# Reviewing a nanobody against bacterial peptide deformylase

The starting design was a 112-residue nanobody (VHH) that could not be placed with confidence anywhere on its target, bacterial peptide deformylase. All structures and binding effects described here were computed, and none has been tested by experiment.

Target sequence: MYLIHRPSERYPQAPEMDPTLMINPSFEPLSETQEKDWEGCLSIPGIRAKVPRYTQIKVSYTDTLGKLVEQTLDGFVARVFQHEYDHLDGLVYLDRVENNRDIISEQEFAKE

Starting nanobody: EVQLVESGGGLVQAGGSLRLSCVASGITLRNQILAWYRQPPGNERDWVATIFREFPGYADSVKGRFTVSRDNAKNTLYLQMNSLEPEDTATYYCWDLNNDIWGQGTLVTVSS

Co-folded model of the target and the binder:
Amino acid sequence: MYLIHRPSERYPQAPEMDPTLMINPSFEPLSETQEKDWEGCLSIPGIRAKVPRYTQIKVSYTDTLGKLVEQTLDGFVARVFQHEYDHLDGLVYLDRVENNRDIISEQEFAKE
Amino acid sequence: EVQLVESGGGLVQAGGSLRLSCVASGITLRNQILAWYRQPPGNERDWVATIFREFPGYADSVKGRFTVSRDNAKNTLYLQMNSLEPEDTATYYCWDLNNDIWGQGTLVTVSS
């Protein structure tokens, strides 16, 4: 079972997101288009990185009523889903960084 | 069989320096996300520094005084601690996030 919600502490400018409980989630990209944007993780303090993610995905899951749900996610919500989905496979966002110059300290990030 | 072993702790006067070492066996540290934490007497474990590849991050309380580094040839994580203060007194632990393995800790005592 997996809860997806707004990660407000790490992303104070993030749009509002409704919490959603997902049982046995999966996804597939709806296009090959990826964008890099900043991510961080509470378990990895002091570092942030730009991470490529698919911009549009189709998510499939079972809801708390036992019904199968398919849903298209895009933009920030798609990014949050993919970030959190990686945790189910033991991966963190730093595993997906393409280039060392995409990594910065939290101190450098906060100067924005 | 997989172990992290800290060393280099001891008693030092305020203003002094120490270098802590964390030697790994059974794993290679090269691509790991590594951190130093410390636990002051009677308190919770606090984050000190993180390193991934060449990119360190530091807690505000240690910035400019502590330097985290890694020697891949020696499979060793280091923490150089300068300008030590009594509030730096703690047991220092190294952590490999990828394997979720902690060392046994090394005690640092800073006297005034």
């Amino acid at each position: 079972m997996y809860l997806i919600h707004r990660p407000s502490e790490r992303y104070p400018q993030a749009p509002e997101m409704d919490p959603t409980l997902m049982i046995n989630p999966s996804f597939e990209p709806l296009s090959e288009t990826q964008e890099k944007d900043w991510e961080g993780c509470l378990s990895i303090p002091g570092i942030r990185a730009k991470v490529p993610r698919y911009t549009q995905i189709k998510v499939s899951y079972t809801d708390t009523l036992g019904k199968l749900v398919e849903q298209t996610l895009d933009g920030f919500v798609a990014r949050v889903f993919q970030h959190e989905y990686d945790h189910l496979d033991g991966l963190v966002y730093l595993d997906r960084v393409e280039n060392n110059r995409d990594i910065i300290s939290e101190q450098e990030f906060a100067k924005e | 069989e997989v172990q992290l072993v800290e060393s280099g702790g001891g008693l030092v006067q305020a203003g002094g320096s120490l270098r802590l070492s964390c030697v790994a066996s059974g794993i290679t540290l090269r691509n790991q996300i590594l951190a130093w934490y410390r636990q002051p007497p009677g308190n919770e474990r606090d984050w000190v520094a993180t390193i991934f590849r060449e990119f360190p991050g530091y807690a505000d309380s240690v910035k400019g005084r502590f330097t985290v580094s890694r020697d891949n040839a020696k499979n060793t994580l280091y923490l150089q601690m300068n300008s030590l203060e009594p509030e730096d007194t703690a047991t220092y632990y190294c952590w490999d996030l990828n394997n979720d393995i902690w060392g046994q800790g090394t005690l640092v005592t800073v006297s005034s």

Residues are numbered sequentially along each chain, without an antibody numbering scheme. Each design was made from, and compared with, the best one up to that point, called the reference.

## I33W

Replacing the nanobody's Ile33, in CDR1, with tryptophan was predicted to be damaging. The mutation exchanged a branched aliphatic side chain for a much larger indole ring. Neither version had a dependable pose, so no contact explained the result, and the starting design remained the reference.

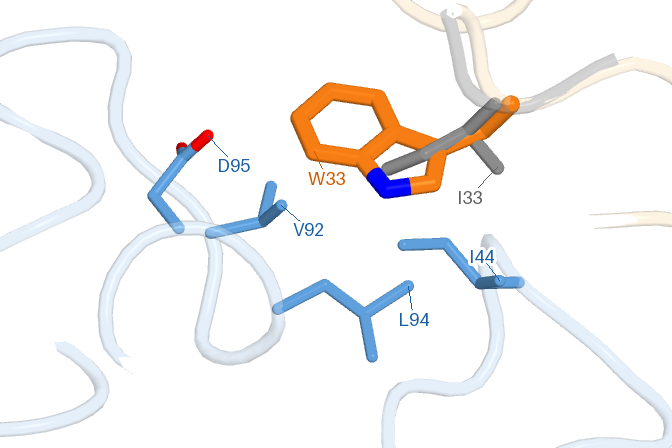
I33W is shown with the old side chain in gray, the new one in orange, and target residues Ile44, Val92, Leu94 and Asp95 in blue. Only one of the repeated predictions is pictured each time, with dashes for its possible hydrogen bonds; a bond that most other predictions lack is treated as absent in the text.

## I33V

I33V, at the same CDR1 position, was also predicted to be damaging. Valine keeps isoleucine's branching but is one carbon smaller. The nanobody's placement stayed uncertain, although losses with both a larger and a smaller residue suggested that isoleucine's size suited the position.

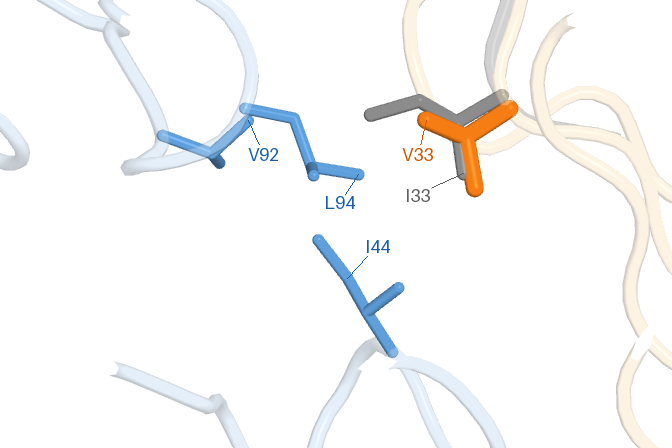
I33V is shown with target residues Ile44, Val92 and Leu94.

## N98A

In CDR3, N98A was predicted to be tolerated, with no real gain or loss. Removing the polar amide left the nanobody without a defined position, as before, so there were no contacts to compare. The mutation was not carried forward.

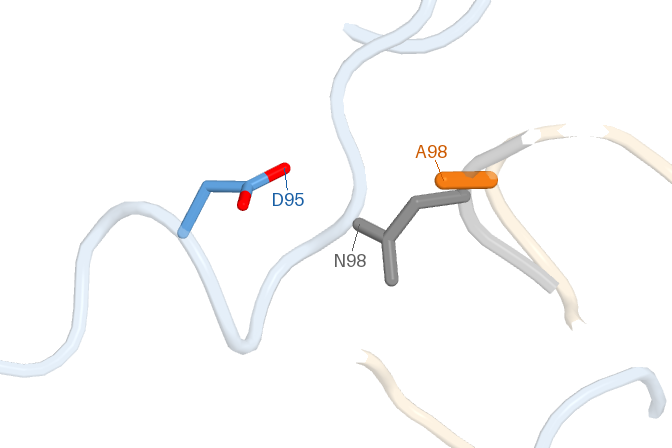
N98A appears with target residue Asp95.

## T50S/F52S

The CDR2 pair T50S/F52S was predicted to be damaging. Binder position 50 lost a methyl group and position 52 an aromatic ring, leaving less nonpolar surface to bury. That may have mattered, but there was no reliable pose to show it, and the two effects could not be separated.

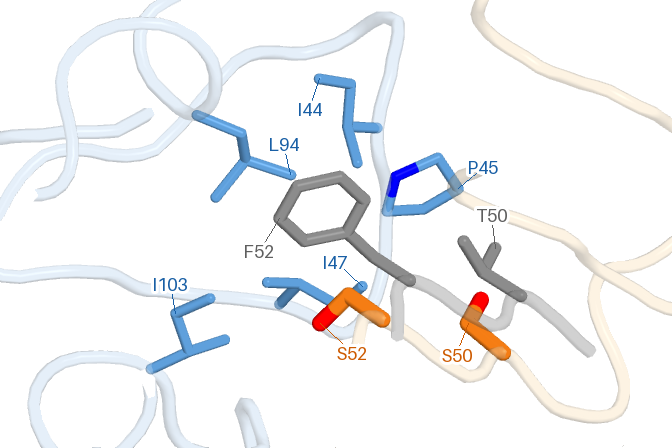
T50S/F52S is shown with target residues Ile44, Pro45, Ile47, Leu94 and Ile103.

## R53S

Changing CDR2 residue Arg53 to serine had a damaging predicted effect. A long, positively charged hydrogen-bond donor became a short, neutral side chain. With the binding mode unresolved before and after, the cause remained open, and the arginine stayed.

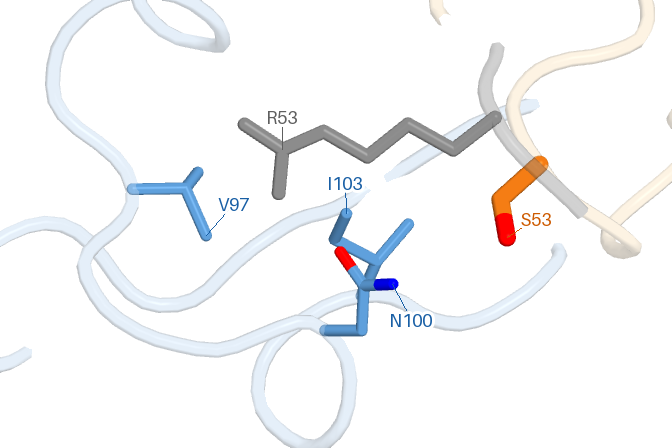
R53S is drawn with target residues Val97, Asn100 and Ile103.

## I33L/T50R

Combining I33L in CDR1 with T50R in CDR2 was predicted to be damaging. The first moved a side-chain branch point, while the second put bulk and charge in place of a small polar residue. No credible pose emerged, and neither mutation could be blamed individually.

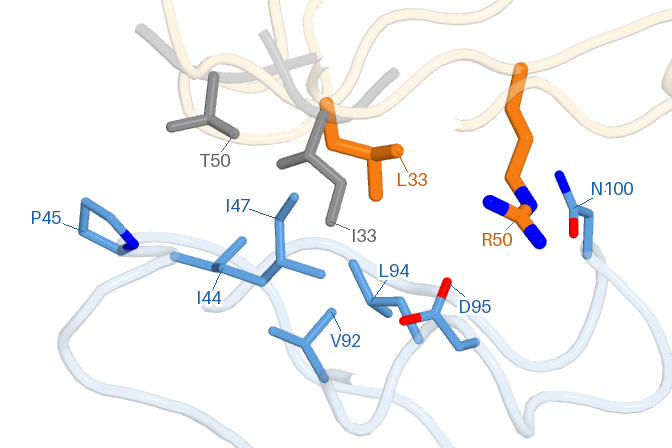
I33L/T50R is shown with target residues including Ile44, Pro45, Ile47 and Leu94.

## F55Q

F55Q, in CDR2, was predicted to be strongly advantageous. The nanobody now took a defined pose, with its Gln55 lying against the target's strand residues Ile103, Ile104 and Ser105. Glutamine is slimmer and more flexible than phenylalanine, and may have fitted where a rigid ring could not, though there were no dependable Phe55 contacts for comparison. This design became the reference.

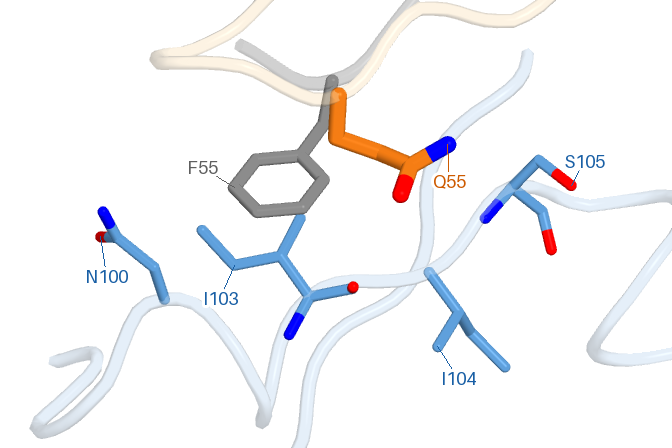
F55Q is shown with target residues Asn100, Ile103, Ile104 and Ser105.

## F52M

The CDR2 mutation F52M was predicted to be severely damaging. In the reference, the binder's Phe52 rested on a hydrophobic patch formed by target Leu94, in a helix, and Ile103, in a strand. With methionine, the pose became uncertain. Methionine is also nonpolar, so the ring's flat, rigid shape probably mattered in this setting.

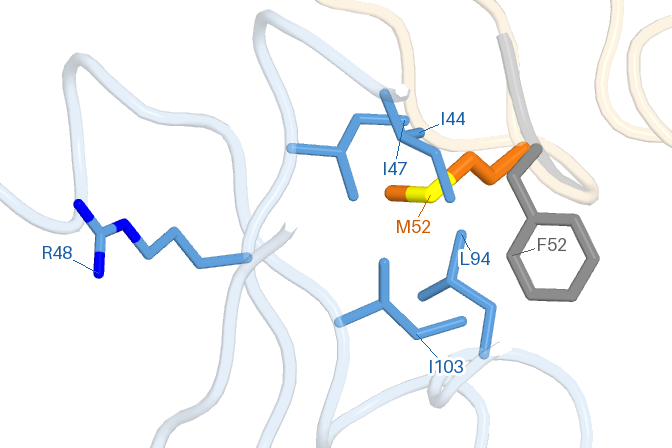
F52M is laid onto the earlier design's pose, with target residues including Ile47, Leu94 and Ile103.

## F52V

Valine in place of the binder's Phe52 was likewise predicted to be highly damaging. The nanobody again lost its defined placement. A short, branched side chain probably could not span target Leu94 and Ile103 as the ring had, and Phe52 was retained.

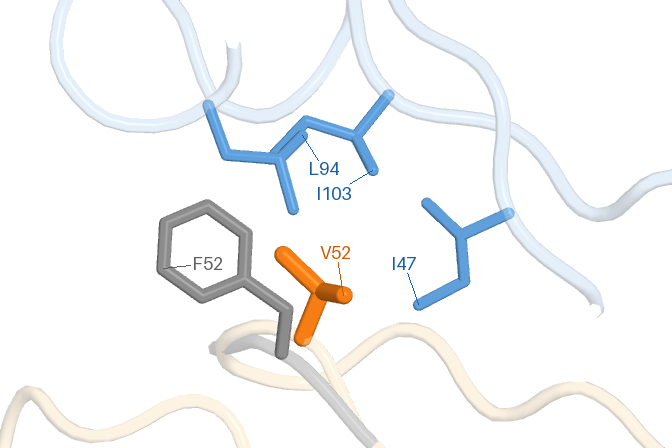
F52V is overlaid on the earlier design's pose, with target residues Ile47, Leu94 and Ile103.

## Q55Y

For Q55Y in CDR2, the predicted effect was severely damaging. The binder's Gln55 had lain along target Ile103, Ile104 and Ser105, whereas the tyrosine variant could not be positioned reliably. Together with the original phenylalanine, this suggested that a bulky aromatic ring fitted poorly beside that strand, even when it carried a polar hydroxyl.

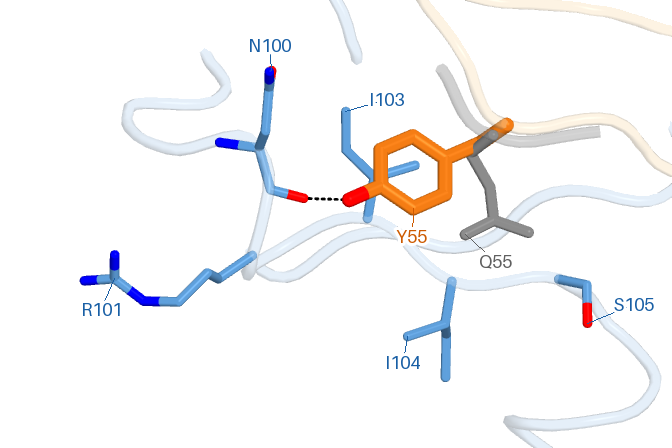
Q55Y appears with target residues including Ile103, Ile104 and Ser105.

## N98T

N98T in CDR3 was predicted to be tolerated, leaving the design about level with the reference. The binder's Asn98 had only grazed target Asp95, and threonine made no consistent contact. This position seemed to contribute little, in keeping with the earlier neutral result for alanine. The reference kept Asn98.

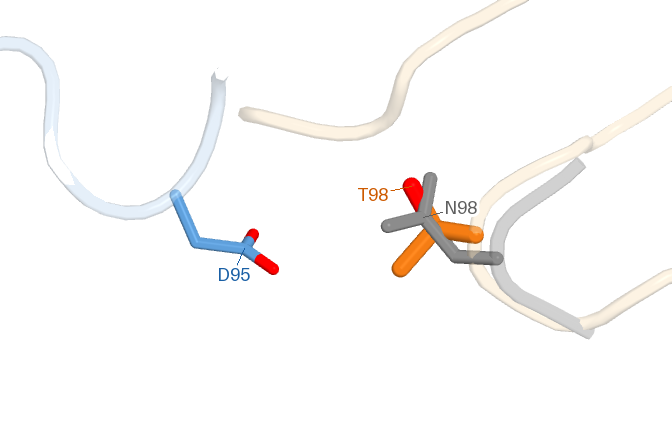
N98T is shown with target residue Asp95.

## T50V/F52M

Together, the CDR2 mutations T50V/F52M were predicted to be tolerated, with essentially no net change. The binder's Thr50 had hydrogen-bonded to the backbone of target Pro45 and packed against Ile47. Valine, similar in shape but lacking the hydroxyl, kept only the Ile47 contact. The nanobody adopted a different pose, in which its Met52 met target Leu94 and Ile103, as Phe52 had.

Because F52M alone had fared far worse against the same reference, Val50 appeared to compensate, perhaps by allowing an orientation that suited methionine. The pair was not adopted.

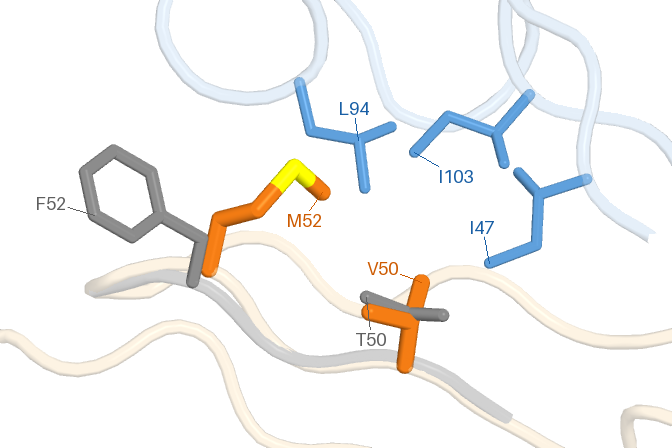
T50V/F52M is shown with the old binder laid onto the new pose, alongside target residues Ile47, Leu94 and Ile103.

## F52P/Y58G

F52P/Y58G, both in CDR2, was predicted to be damaging. The pose changed, and the binder's Pro52 merely brushed target Asn100, where Phe52 had covered Leu94 and Ile103. The backbone hydrogen bond from binder Tyr58 to target Gln107 also disappeared, with Gly58 making no lasting contact. Proline restricts a backbone and glycine loosens it, so either could have reshaped the loop. Neither was kept.

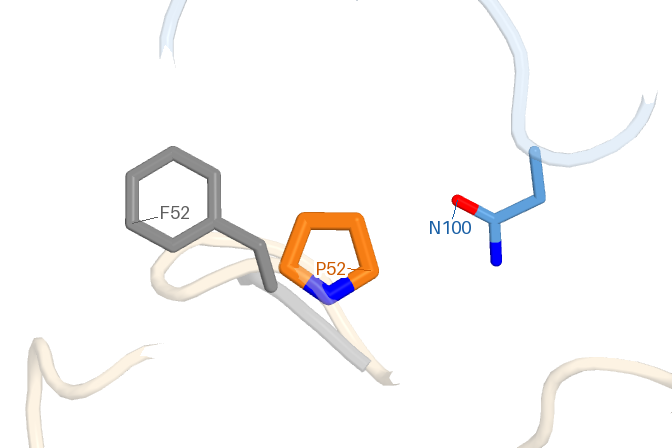
F52P is shown with target residue Asn100, with the old binder laid onto the new pose.

## Q55V/L97F

Pairing Q55V in CDR2 with L97F in CDR3 was predicted to be advantageous. The binder's Val55 kept the contacts with target Ile103, Ile104 and Ser105 and added Ile47. Its Leu97 had met only target Ile44, whereas Phe97 also reached Ser43 and Val92.

Both mutations plausibly improved nonpolar packing, with compact valine against the strands and a broad ring across the loops. Their separate contributions were unknown, and both passed into the new reference.

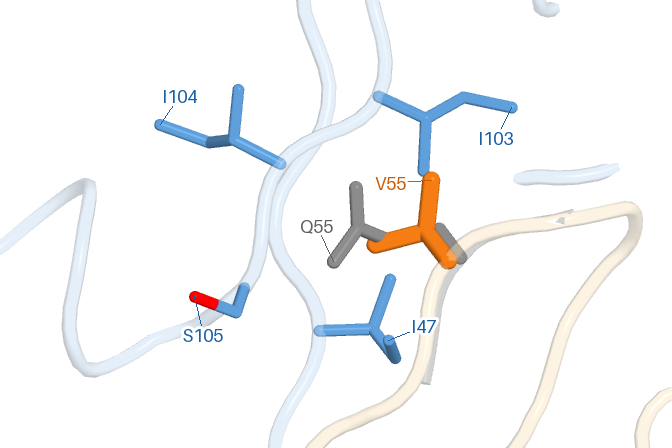
Q55V is drawn with target residues Ile47, Ile103, Ile104 and Ser105.

## F52L/R53T

The adjacent CDR2 mutations F52L/R53T were predicted to be strongly damaging. The binder's Phe52 had engaged target Leu94 and Ile103, while its Arg53 lay against Ile103 and hydrogen-bonded to Asn100. The variant had no trustworthy pose. Leucine lacks the ring's flat face and threonine lacks arginine's reach, so either loss, or both, could have been responsible.

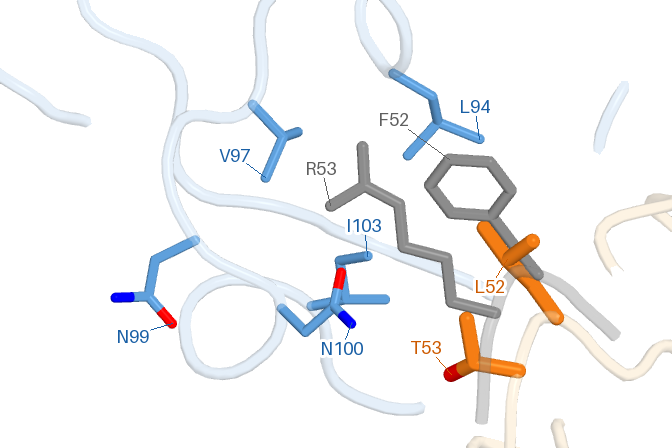
F52L/R53T is shown with target residues including Leu94, Asn100 and Ile103.

## P56A

In CDR2, P56A was predicted to be advantageous. Proline and alanine both made only glancing contact with target Ile47 and Ser105, so the contacts did not explain the gain. Releasing proline's backbone constraint may have let the loop around the binder's Val55 settle more comfortably. This design became the reference.

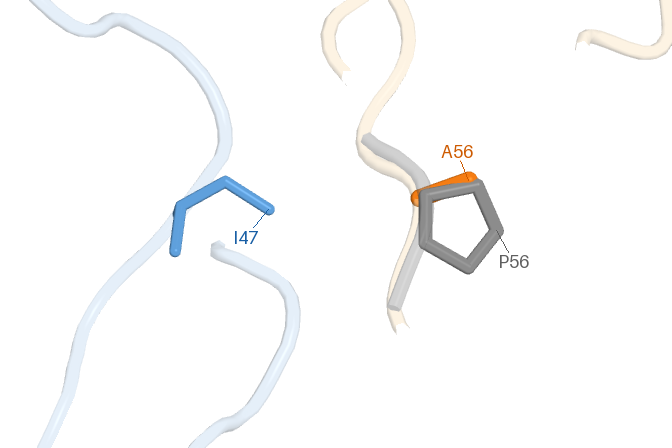
P56A appears with target residue Ile47.

## F52Q/G57D

The CDR2 combination F52Q/G57D was predicted to be severely damaging. In the reference, the binder's Phe52 sat on target Leu94 and Ile103, and its Gly57 skimmed target Gly46, Ile47 and Ser105. The variant could no longer be placed with confidence. A polar amide may have suited the hydrophobic patch poorly, and aspartate may have brought bulk and charge into a tight space, but the two effects were not isolated.

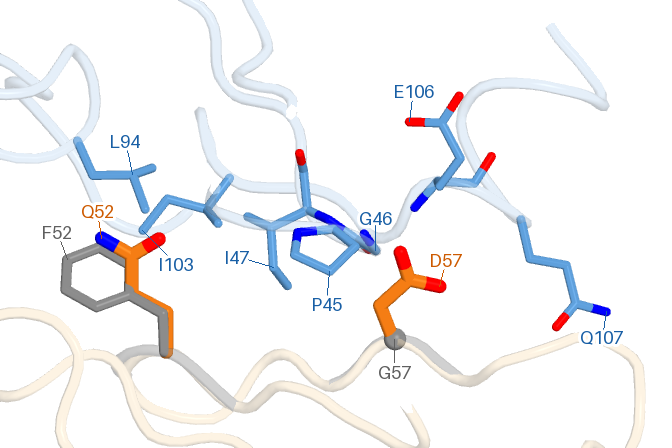
F52Q/G57D is laid onto the earlier design's pose, with target residues including Gly46, Ile47, Leu94 and Ile103.

## The final design: F55V/P56A/L97F

The best design carried F55V/P56A/L97F, with position 55 having passed through glutamine. Relative to the start, this combination was predicted to be strongly advantageous, although confidence in its modeled interface was only moderate.

Final nanobody: EVQLVESGGGLVQAGGSLRLSCVASGITLRNQILAWYRQPPGNERDWVATIFREVAGYADSVKGRFTVSRDNAKNTLYLQMNSLEPEDTATYYCWDFNNDIWGQGTLVTVSS

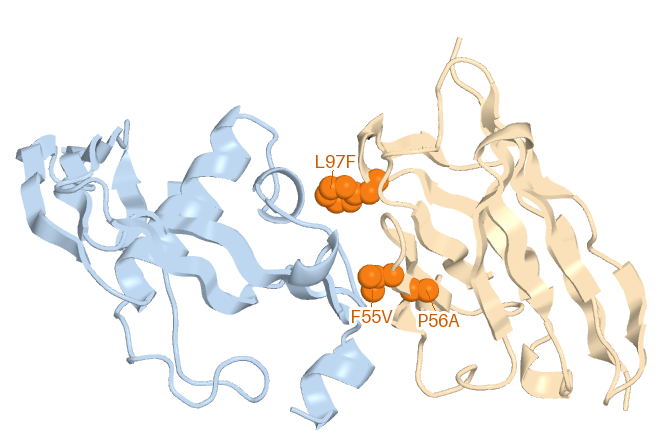
The whole final complex is shown with the target in pale blue, the binder in pale orange and the side chains that differ from the start as orange spheres.

## What this target wants from a binder

The predictions favored a binder that covered the target's hydrophobic Ile44, Ile47, Val92, Leu94 and Ile103, with CDR2 carrying much of the interface. There they favored an aromatic Phe52 against target Leu94 and Ile103, and a long Arg53 that lay on Ile103 while hydrogen-bonding to Asn100. The binder's small Thr50 contacted target Ile47 and hydrogen-bonded to the Pro45 backbone. Binder position 55 did best with a nonaromatic side chain, either glutamine or, alongside Phe97, valine. At position 56, alanine was preferred to proline.

Outside CDR2, the binder's Ile33 lay against target Ile44 and Leu94, and its Phe97 against Ile44 and Val92. In the framework, Trp47 met target Pro45 and Gly46, and Lys63 met target Gln107, although neither was varied. Binder position 98 was indifferent to the replacements tried.

The predictions argued against phenylalanine or tyrosine at binder position 55 and, less firmly, against resizing Ile33 or shortening Arg53, where the evidence came from uncertain poses or paired mutations. They also disfavored every design that replaced Phe52 except T50V/F52M, so any change to that ring is best considered together with position 50.